Mutating a minibinder against a DUF2141 protein

The target is a DUF2141 domain-containing protein from Prevotellaceae.

Target sequence: MKKIMLSATLLMLFSCATFAQNLEITISGIRNSKGKILLMIESDNLKTPNKYMSEITGKSCNFVLNNIQEGTYKISAFHDENGNYEIDKDEKGIPTEGFILKTIKINKTDLVSKKDTKIDTKLFYPKTAE

Starting binder sequence: QNFFGGGFGSYKEIYKQFLKLMGKDKLKKIKKLSLDELKEMDDMEVIILVTYLAMNDFDVKKTAEQFKKLISKEKYKYADKILEELSQ

This is the structural model for those sequences.
């Protein structure tokens, strides 16, 4: 079954997490269950931006980056409510969907301590749902 | 570079796009401010502030009401000073 094989691959990724420093990102403040959360992580330590997608099962979702290196990481995410893989904008260029930007630094001290880095950040919706 | 398509780019491009909402004259004022208050804001807080200013056509009182709902109370005095300077 194709679904079972995808689940097994995901389980193997969780097994690796027990032996490595992880960056855990919680996106909170999800206003509705429409669509998905899209996330991008950028760093000089990454050849290309890492891109993630999460189903919405509640008011928050998690993303995990394994084997984190020291460096500066720039995180951007948005709530793609209509599933078009773009953030809709009004005529002024103001997003009509929720989004976040976050910069974090991972230092050698953080890695030596072997503590996971946990970031909780809340979606900003410029326009209120009415 | 747009994220998953045309609407959502890299962190740097998104940040620049939001700063453009200030317009050239207001952006000049921000760049000339040496206020410690601006240093107390992270990138997302700056973006929220700029977004509300643009949505409210630079009405600083309305902007302050919305912005304060999304920042911590200890930052209110910094927000008030920044907005007062932008209203001049």

All structures here are computed, and every effect on binding is judged from those models rather than measured.

Problem 1. With the starting binder as the reference, what is the verdict on its Phe4→Met/Asp57→Tyr mutant?

Solution. Predicted to be strongly detrimental. In the reference, binder loop residue Phe4 lies against target Leu38 and Lys51, and Asp57, in another loop, forms a salt bridge with target Lys92. Neutral tyrosine cannot supply that charge pairing, but the mutant has no reliable placement, so the cause is uncertain.

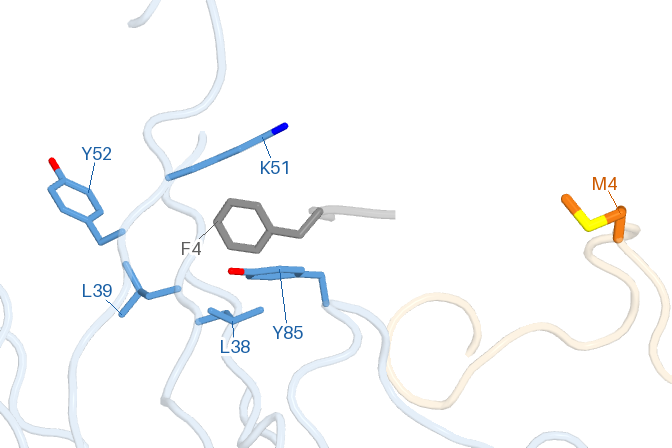
Phe4→Met overlaid on the reference pose near target Leu38, Lys51 and Tyr85, with the old side chain gray, the new one orange and target residues blue. Dashes in these pictures mark polar contacts in a single prediction; a bond that most other predictions lack is treated as absent in the text.

Problem 2. Comment on whether Tyr15→Phe/Asp42→Tyr/Asp57→Trp favours or disfavours binding.

Solution. It strongly disfavours predicted binding. Tyr15 in binder helix 1 normally touches target Leu101, while loop residue Asp42 has no regular partner. No dependable complex emerges. Both mutants so far remove Asp57, hinting that its salt bridge matters.

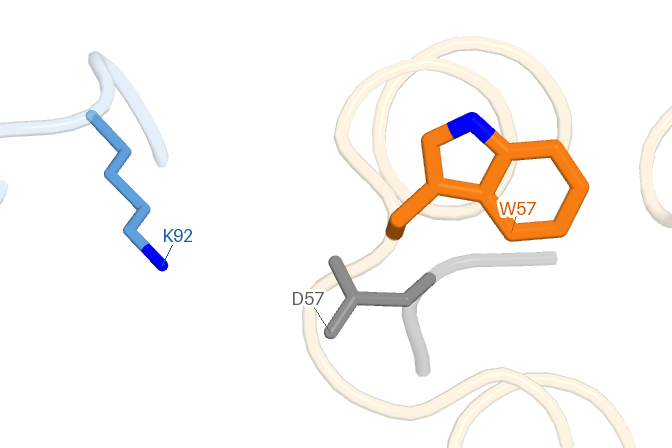
Asp57→Trp beside target Lys92.

Problem 3. Can you tell me whether Phe4→Ala/Phe18→Leu improves or worsens binding?

Solution. It improves predicted binding and becomes the reference. Ala4 gives up target Leu38 and Lys51, and Leu18 in helix 1 keeps target Phe99 but not Pro95. New backbone hydrogen bonds link binder Gly6 to target Lys51, and binder Gly9 and Tyr11 to target Ser76. Less bulk may let the loop settle against the target's strands.

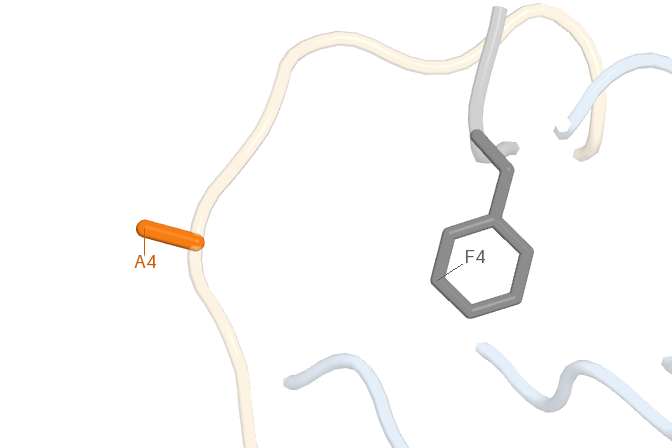
Phe4→Ala, with the old binder overlaid on the new pose and no target residue near enough to draw.

Problem 4. Would Gly7→Trp/Ser10→Trp/Ile48→Trp leave the binder binding any differently from the reference?

Solution. Yes, much more weakly in the model. Trp7 covers target Leu38, Met40 and Phe78, residue 10 trades target Met40 for Phe99, and residue 48 in helix 3 stays on target Phe124. However, the binder shifts, losing backbone hydrogen bonds to target Glu42, Lys51 and Ser76. Three large rings may be too much to accommodate.

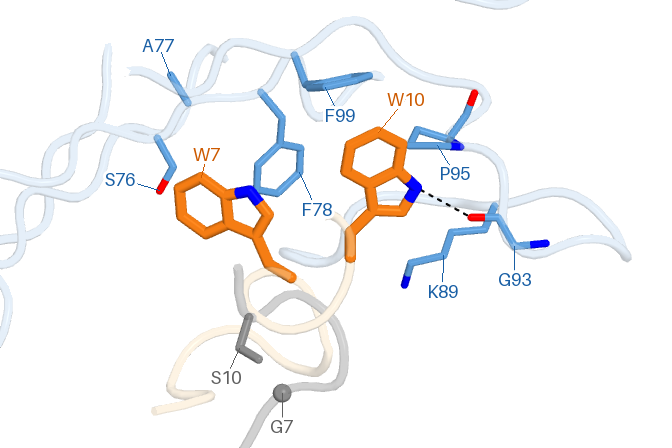
Gly7→Trp/Ser10→Trp near target Ser76, Phe78 and Phe99, with the old binder overlaid on the new pose.

Problem 5. A short answer, please: what is the expected effect of Phe3→Leu/Phe8→Leu/Leu18→Glu?

Solution. It is expected to diminish binding. Both new loop leucines gain contacts, Leu3 with target Leu38 and Lys51, and Leu8 with target Leu39, Met40 and Phe78. But Glu18 leaves target Phe99, plausibly because a carboxylate suits that nonpolar surface poorly. The binder moves, and the same three backbone hydrogen bonds break.

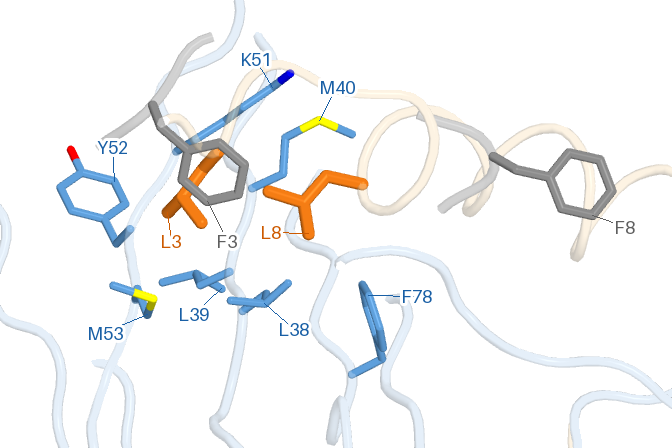
Phe3→Leu/Phe8→Leu near target Leu38, Met40 and Phe78, with the old binder overlaid on the new pose.

Problem 6. Is the Phe8→Trp/Thr51→Ile mutant predicted to be the better binder?

Solution. Yes, predicted better, and it is the new reference. Trp8 rests on target Phe78, where Phe8 had no lasting contact. In helix 3, Ile51 keeps threonine's partners, target Phe124 and Pro126, and adds Phe99. Better nonpolar packing seems to outweigh the loss of the backbone hydrogen bonds to target Lys51 and Ser76.

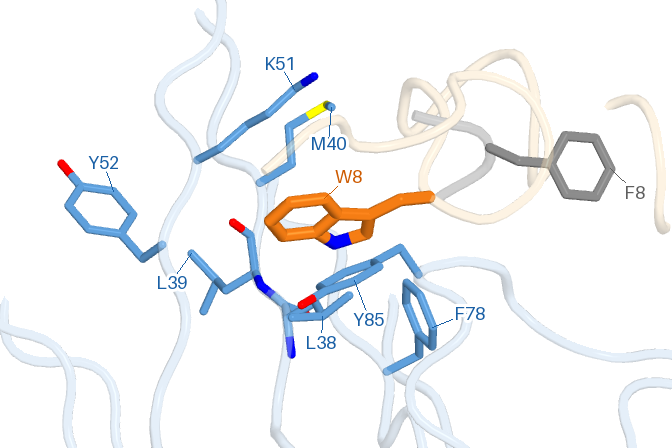
Phe8→Trp near target Leu38, Met40 and Phe78.

Problem 7. Verdict on Gln1→Trp/Met44→Ile/Met55→Val?

Solution. Predicted to be strongly detrimental. The reference's terminal Gln1 touches target Met53. In helix 3, Met44 spans target Phe99, Ile100, Leu101 and Phe124, and Met55 meets target Ile94 and Pro126. Shorter, branched replacements may lack the reach, but the mutant cannot be docked convincingly enough to tell.

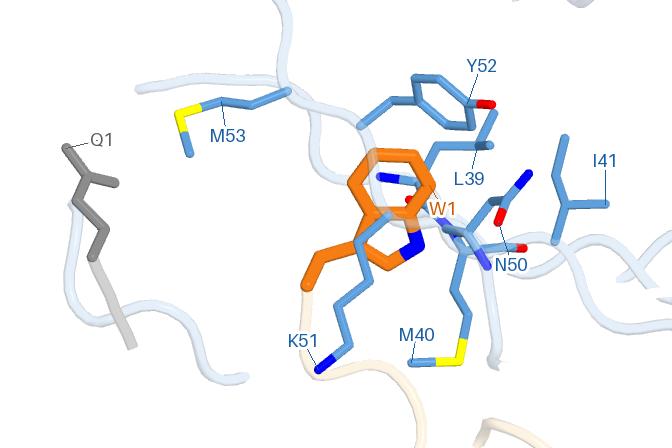
Gln1→Trp overlaid on the reference pose near target Met40, Tyr52 and Met53.

Problem 8. Comment on whether Leu35→Lys/Ala54→Val/Met55→Ile favours or disfavours binding.

Solution. It favours predicted binding, and all three mutations carry into the reference. Ala54 only grazed target Lys92 and Ile94, whereas Val54 sits against Ile94. Ile55 retains target Ile94 and Pro126, and residue 35 in helix 2 stays off the interface. Helix 3 may now fit these nonpolar loop residues more snugly.

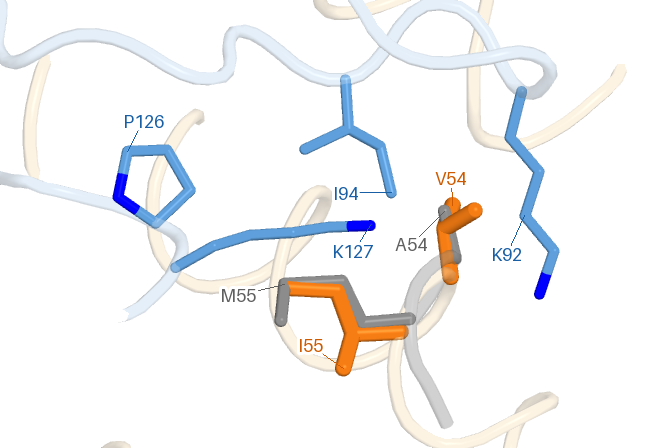
Ala54→Val/Met55→Ile near target Lys92, Ile94 and Pro126.

Problem 9. Can you tell me whether Ser10→Ala/Ile51→Leu improves or worsens binding?

Solution. It greatly worsens predicted binding. Ala10 moves from the fringe of target Met40 and Glu42 onto Phe78. Leu51 keeps target Phe99 but loses Phe124 and Pro126, suggesting that branching matters as well as hydrophobicity. Binder Glu13 gains a salt bridge to target Lys89, but binder Tyr11 loses its backbone hydrogen bond to target Glu42.

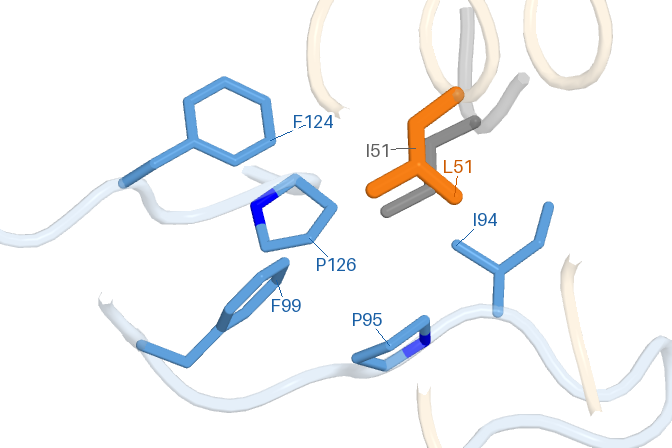
Ile51→Leu near target Phe99, Phe124 and Pro126.

Problem 10. Would Leu21→Val/Leu70→Tyr leave the binder binding any differently?

Solution. No, essentially no differently in the model, so the reference stays. Val21 in helix 1 keeps target Gly93 but loses Ile94, and Tyr70 in helix 4 meets target Phe124 as leucine did. Both positions appear to have some latitude.

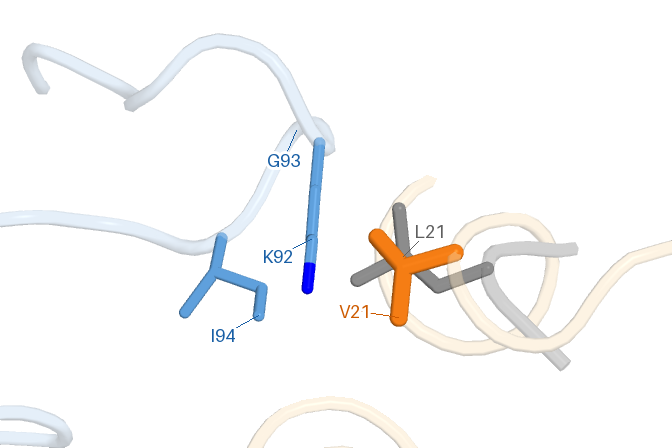
Leu21→Val near target Lys92, Gly93 and Ile94.

Problem 11. Briefly, what is the expected effect of Phe3→Leu/Tyr11→Phe/Ile48→Val?

Solution. It is expected to have essentially no effect, and is not kept. Tyr11 in helix 1 lay across target Lys74, Ile75, Leu101 and Lys102 and hydrogen-bonded to Thr103. Lacking the hydroxyl, Phe11 sits on target Ser76, Ile87, Phe99 and Leu101 in a shifted complex. Binder Trp8 takes over target Glu42 and Lys74, perhaps compensating. Leu3 merely brushes target Lys51, and Val48 retains target Phe124.

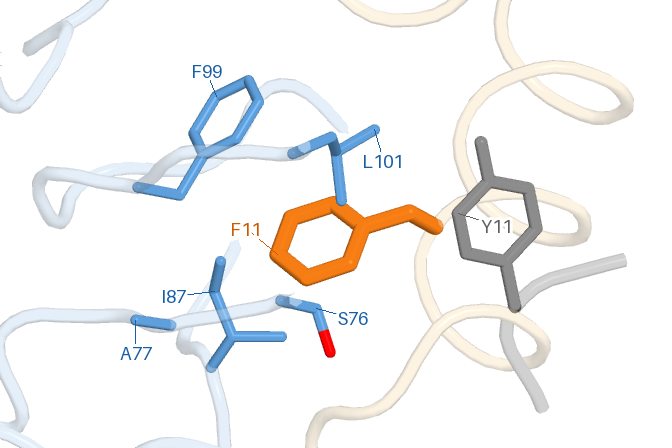
Tyr11→Phe near target Ile87, Phe99 and Leu101, with the old binder overlaid on the new pose.

Problem 12. Is the Ser10→Gly/Leu18→Glu/Ile55→Glu mutant predicted to be the better binder?

Solution. No, predicted far worse, with no trustworthy binding mode. Charges replace the hydrocarbon of Leu18, on target Pro95 and Phe99, and of Ile55, on target Ile94 and Pro126. Burying them would probably be costly, and Gly10 may also loosen the loop.

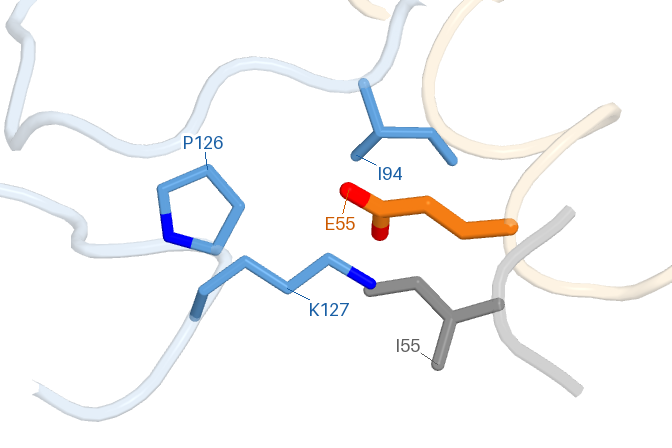
Ile55→Glu near target Ile94, Pro126 and Lys127.

Problem 13. Verdict on Leu21→Asn/Val54→Trp?

Solution. Predicted to be strongly detrimental. Asn21 exchanges packing on target Gly93 and Ile94 for a hydrogen bond to the Lys92 backbone, and Trp54 adds target Lys92 to Ile94. Meanwhile binder Tyr11 loses target Glu42, Lys74 and Lys102, so crowding at one end may disturb the other.

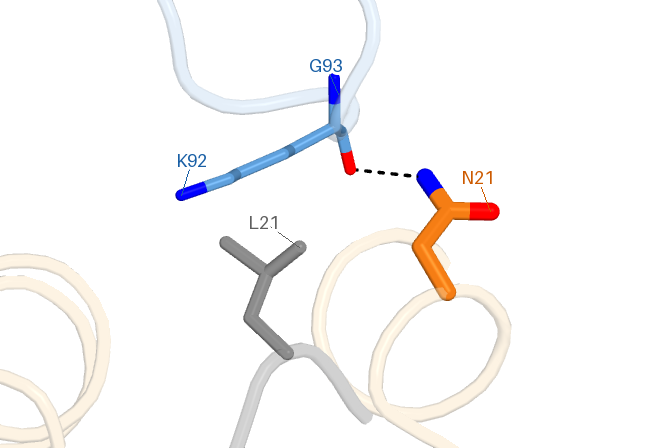
Leu21→Asn near target Lys92 and Gly93, with the old binder overlaid on the new pose.

Problem 14. Comment on whether Trp8→Phe/Gln17→Asn/Ile51→Thr favours or disfavours binding.

Solution. It strongly disfavours predicted binding. In the reference, Trp8 covers target Phe78, Ile87 and Phe99; Phe8 only skims the surface. Thr51 loses target Phe99. Asn17 in helix 1 gains a hydrogen bond to the target Gly93 backbone, apparently too little in return. This reversal of Problem 6 supports Trp8 and Ile51 as a pair.

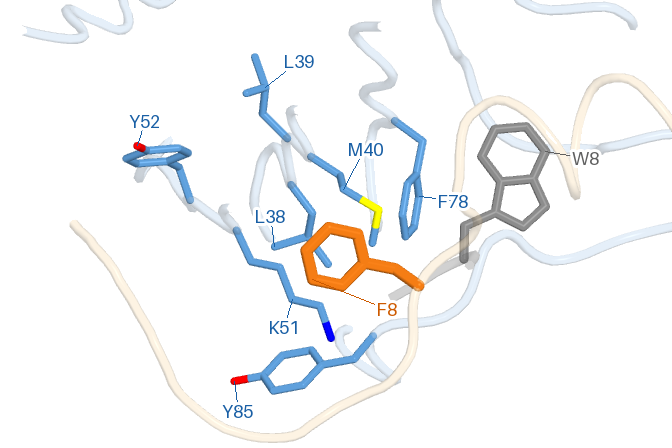
Trp8→Phe near target Met40, Phe78 and Tyr85.

Problem 15. Can you tell me whether Phe3→Met/Leu21→Phe improves or worsens binding?

Solution. It greatly worsens predicted binding. Met3 keeps target Tyr85 but loses Leu38 and Lys51. Phe21 trades target Ile94 for Lys92, and binder Tyr15 leaves target Leu101. A ring at 21 may displace helix 1, though the contacts hardly explain so large a drop.

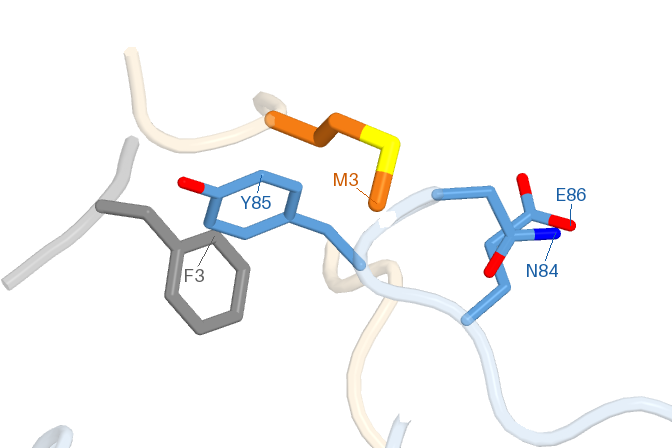
Phe3→Met near target Asn84, Tyr85 and Glu86, with the old binder overlaid on the new pose.

Problem 16. Would Tyr11→Trp/Tyr15→Arg/Asp43→Tyr leave the binder binding any differently?

Solution. Yes, much more weakly in the model. Trp11 still touches target Lys74 and Leu101 but loses the hydrogen bonds to Glu42 and Thr103. Charged Arg15 abandons nonpolar target Leu101, and Tyr43 in helix 3 finds no stable partner. Binder Leu18 and Leu21 also lose contacts, suggesting that helix 1 is poorly seated.

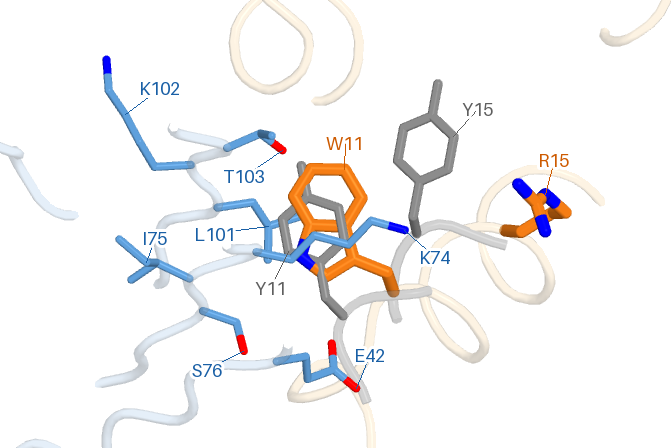
Tyr11→Trp/Tyr15→Arg near target Lys74, Leu101 and Thr103.

Problem 17. In short, what is the expected effect of Gly6→Met/Ser10→Asn?

Solution. It is expected to diminish binding. Unlike glycine, Met6 engages the target, touching Ile87 and making a backbone hydrogen bond to Ser76, while Asn10 has no consistent contact. The binder shifts, and its Trp8 leaves target Phe78 to take Glu42 and Lys74 from binder Tyr11. The loop seems to be exchanging contacts rather than adding them.

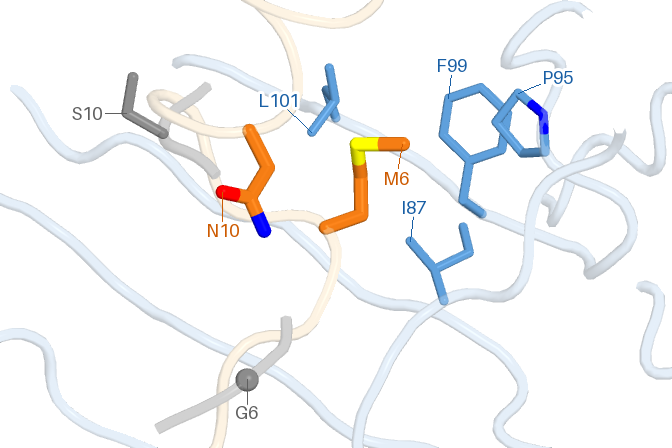
Gly6→Met/Ser10→Asn near target Ile87, Phe99 and Leu101, with the old binder overlaid on the new pose.

Problem 18. Is the Phe3→Gln/Gly7→Lys mutant predicted to be the better binder?

Solution. No, predicted comparable, so the reference stays. Gln3 keeps target Lys51 but loses Leu38 and Tyr85. Lys7 lies against target Glu86, which glycine only brushed, without forming a salt bridge. The ring at position 3 appears dispensable here.

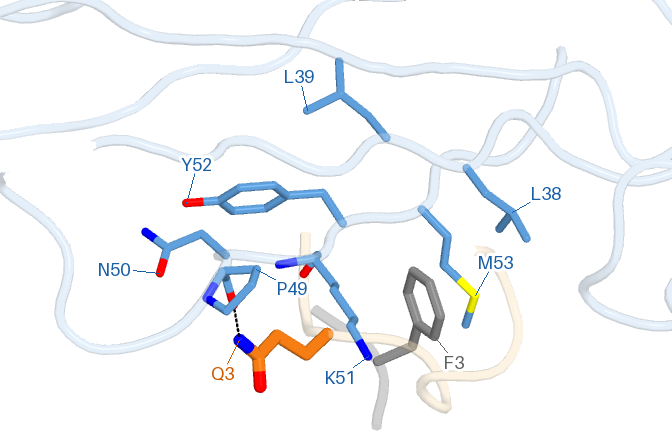
Phe3→Gln near target Leu38, Lys51 and Tyr52.

Problem 19. Verdict on Tyr11→Asp/Ile47→Val?

Solution. Predicted to be strongly detrimental. Asp11 replaces tyrosine's broad packing and hydrogen bonds with a salt bridge to target Lys74. Val47 in helix 3 retains target Phe99, but the complex shifts and binder Tyr15 and Leu18 lose their partners. An ion pair seems a poor substitute for the ring.

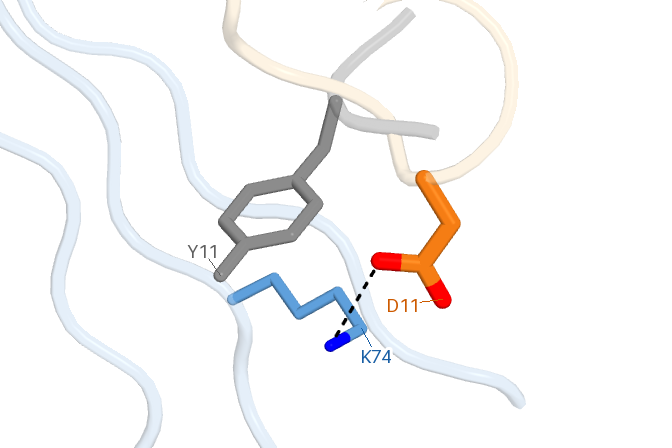
Tyr11→Asp beside target Lys74, with the old binder overlaid on the new pose.

The best design overall is the mutant of Problem 8, carrying Phe4→Ala/Phe8→Trp/Phe18→Leu/Leu35→Lys/Thr51→Ile/Ala54→Val/Met55→Ile. It is predicted to bind far better than the starting binder, through a confidently modelled interface.

Final binder sequence: QNFAGGGWGSYKEIYKQLLKLMGKDKLKKIKKLSKDELKEMDDMEVIILVIYLVINDFDVKKTAEQFKKLISKEKYKYADKILEELSQ

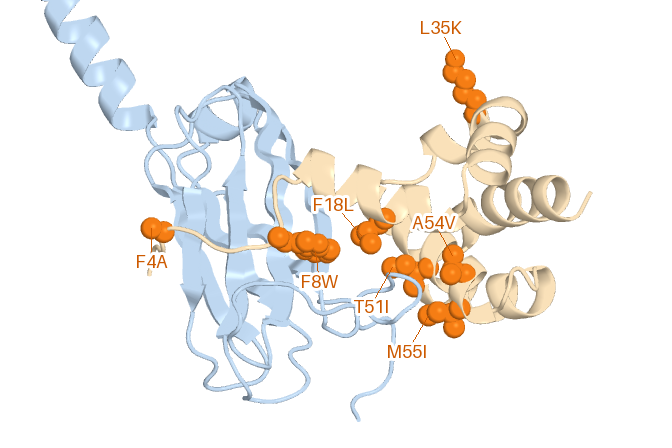
The whole final complex, with the target pale blue, the binder pale orange and side chains that differ from the start as orange spheres.

What does this target want? The predictions favour nonpolar coverage of its strand residues Phe78, Phe99 and Leu101 and its loop residues Ile94, Pro95, Phe124 and Pro126. On the binder, that means tryptophan at 8, Ile14, Tyr15 and Leu18 along helix 1, and Met44, Ile47, Ile48, Ile51, Tyr52, Val54 and Ile55 along helix 3. They also favour tyrosine at 11, where phenylalanine is tolerated in a different pose, and aspartate at 57 opposite target Lys92. Binder positions 3, 48 and 70 accept some variation.

The predictions argue against charges at binder positions 11, 15, 18 and 55, leucine or threonine at 51, and large rings at 21 and 54. Every mutant replacing binder Ser10 also fares worse. Since all the mutations come in groups, these preferences for single positions remain inferences.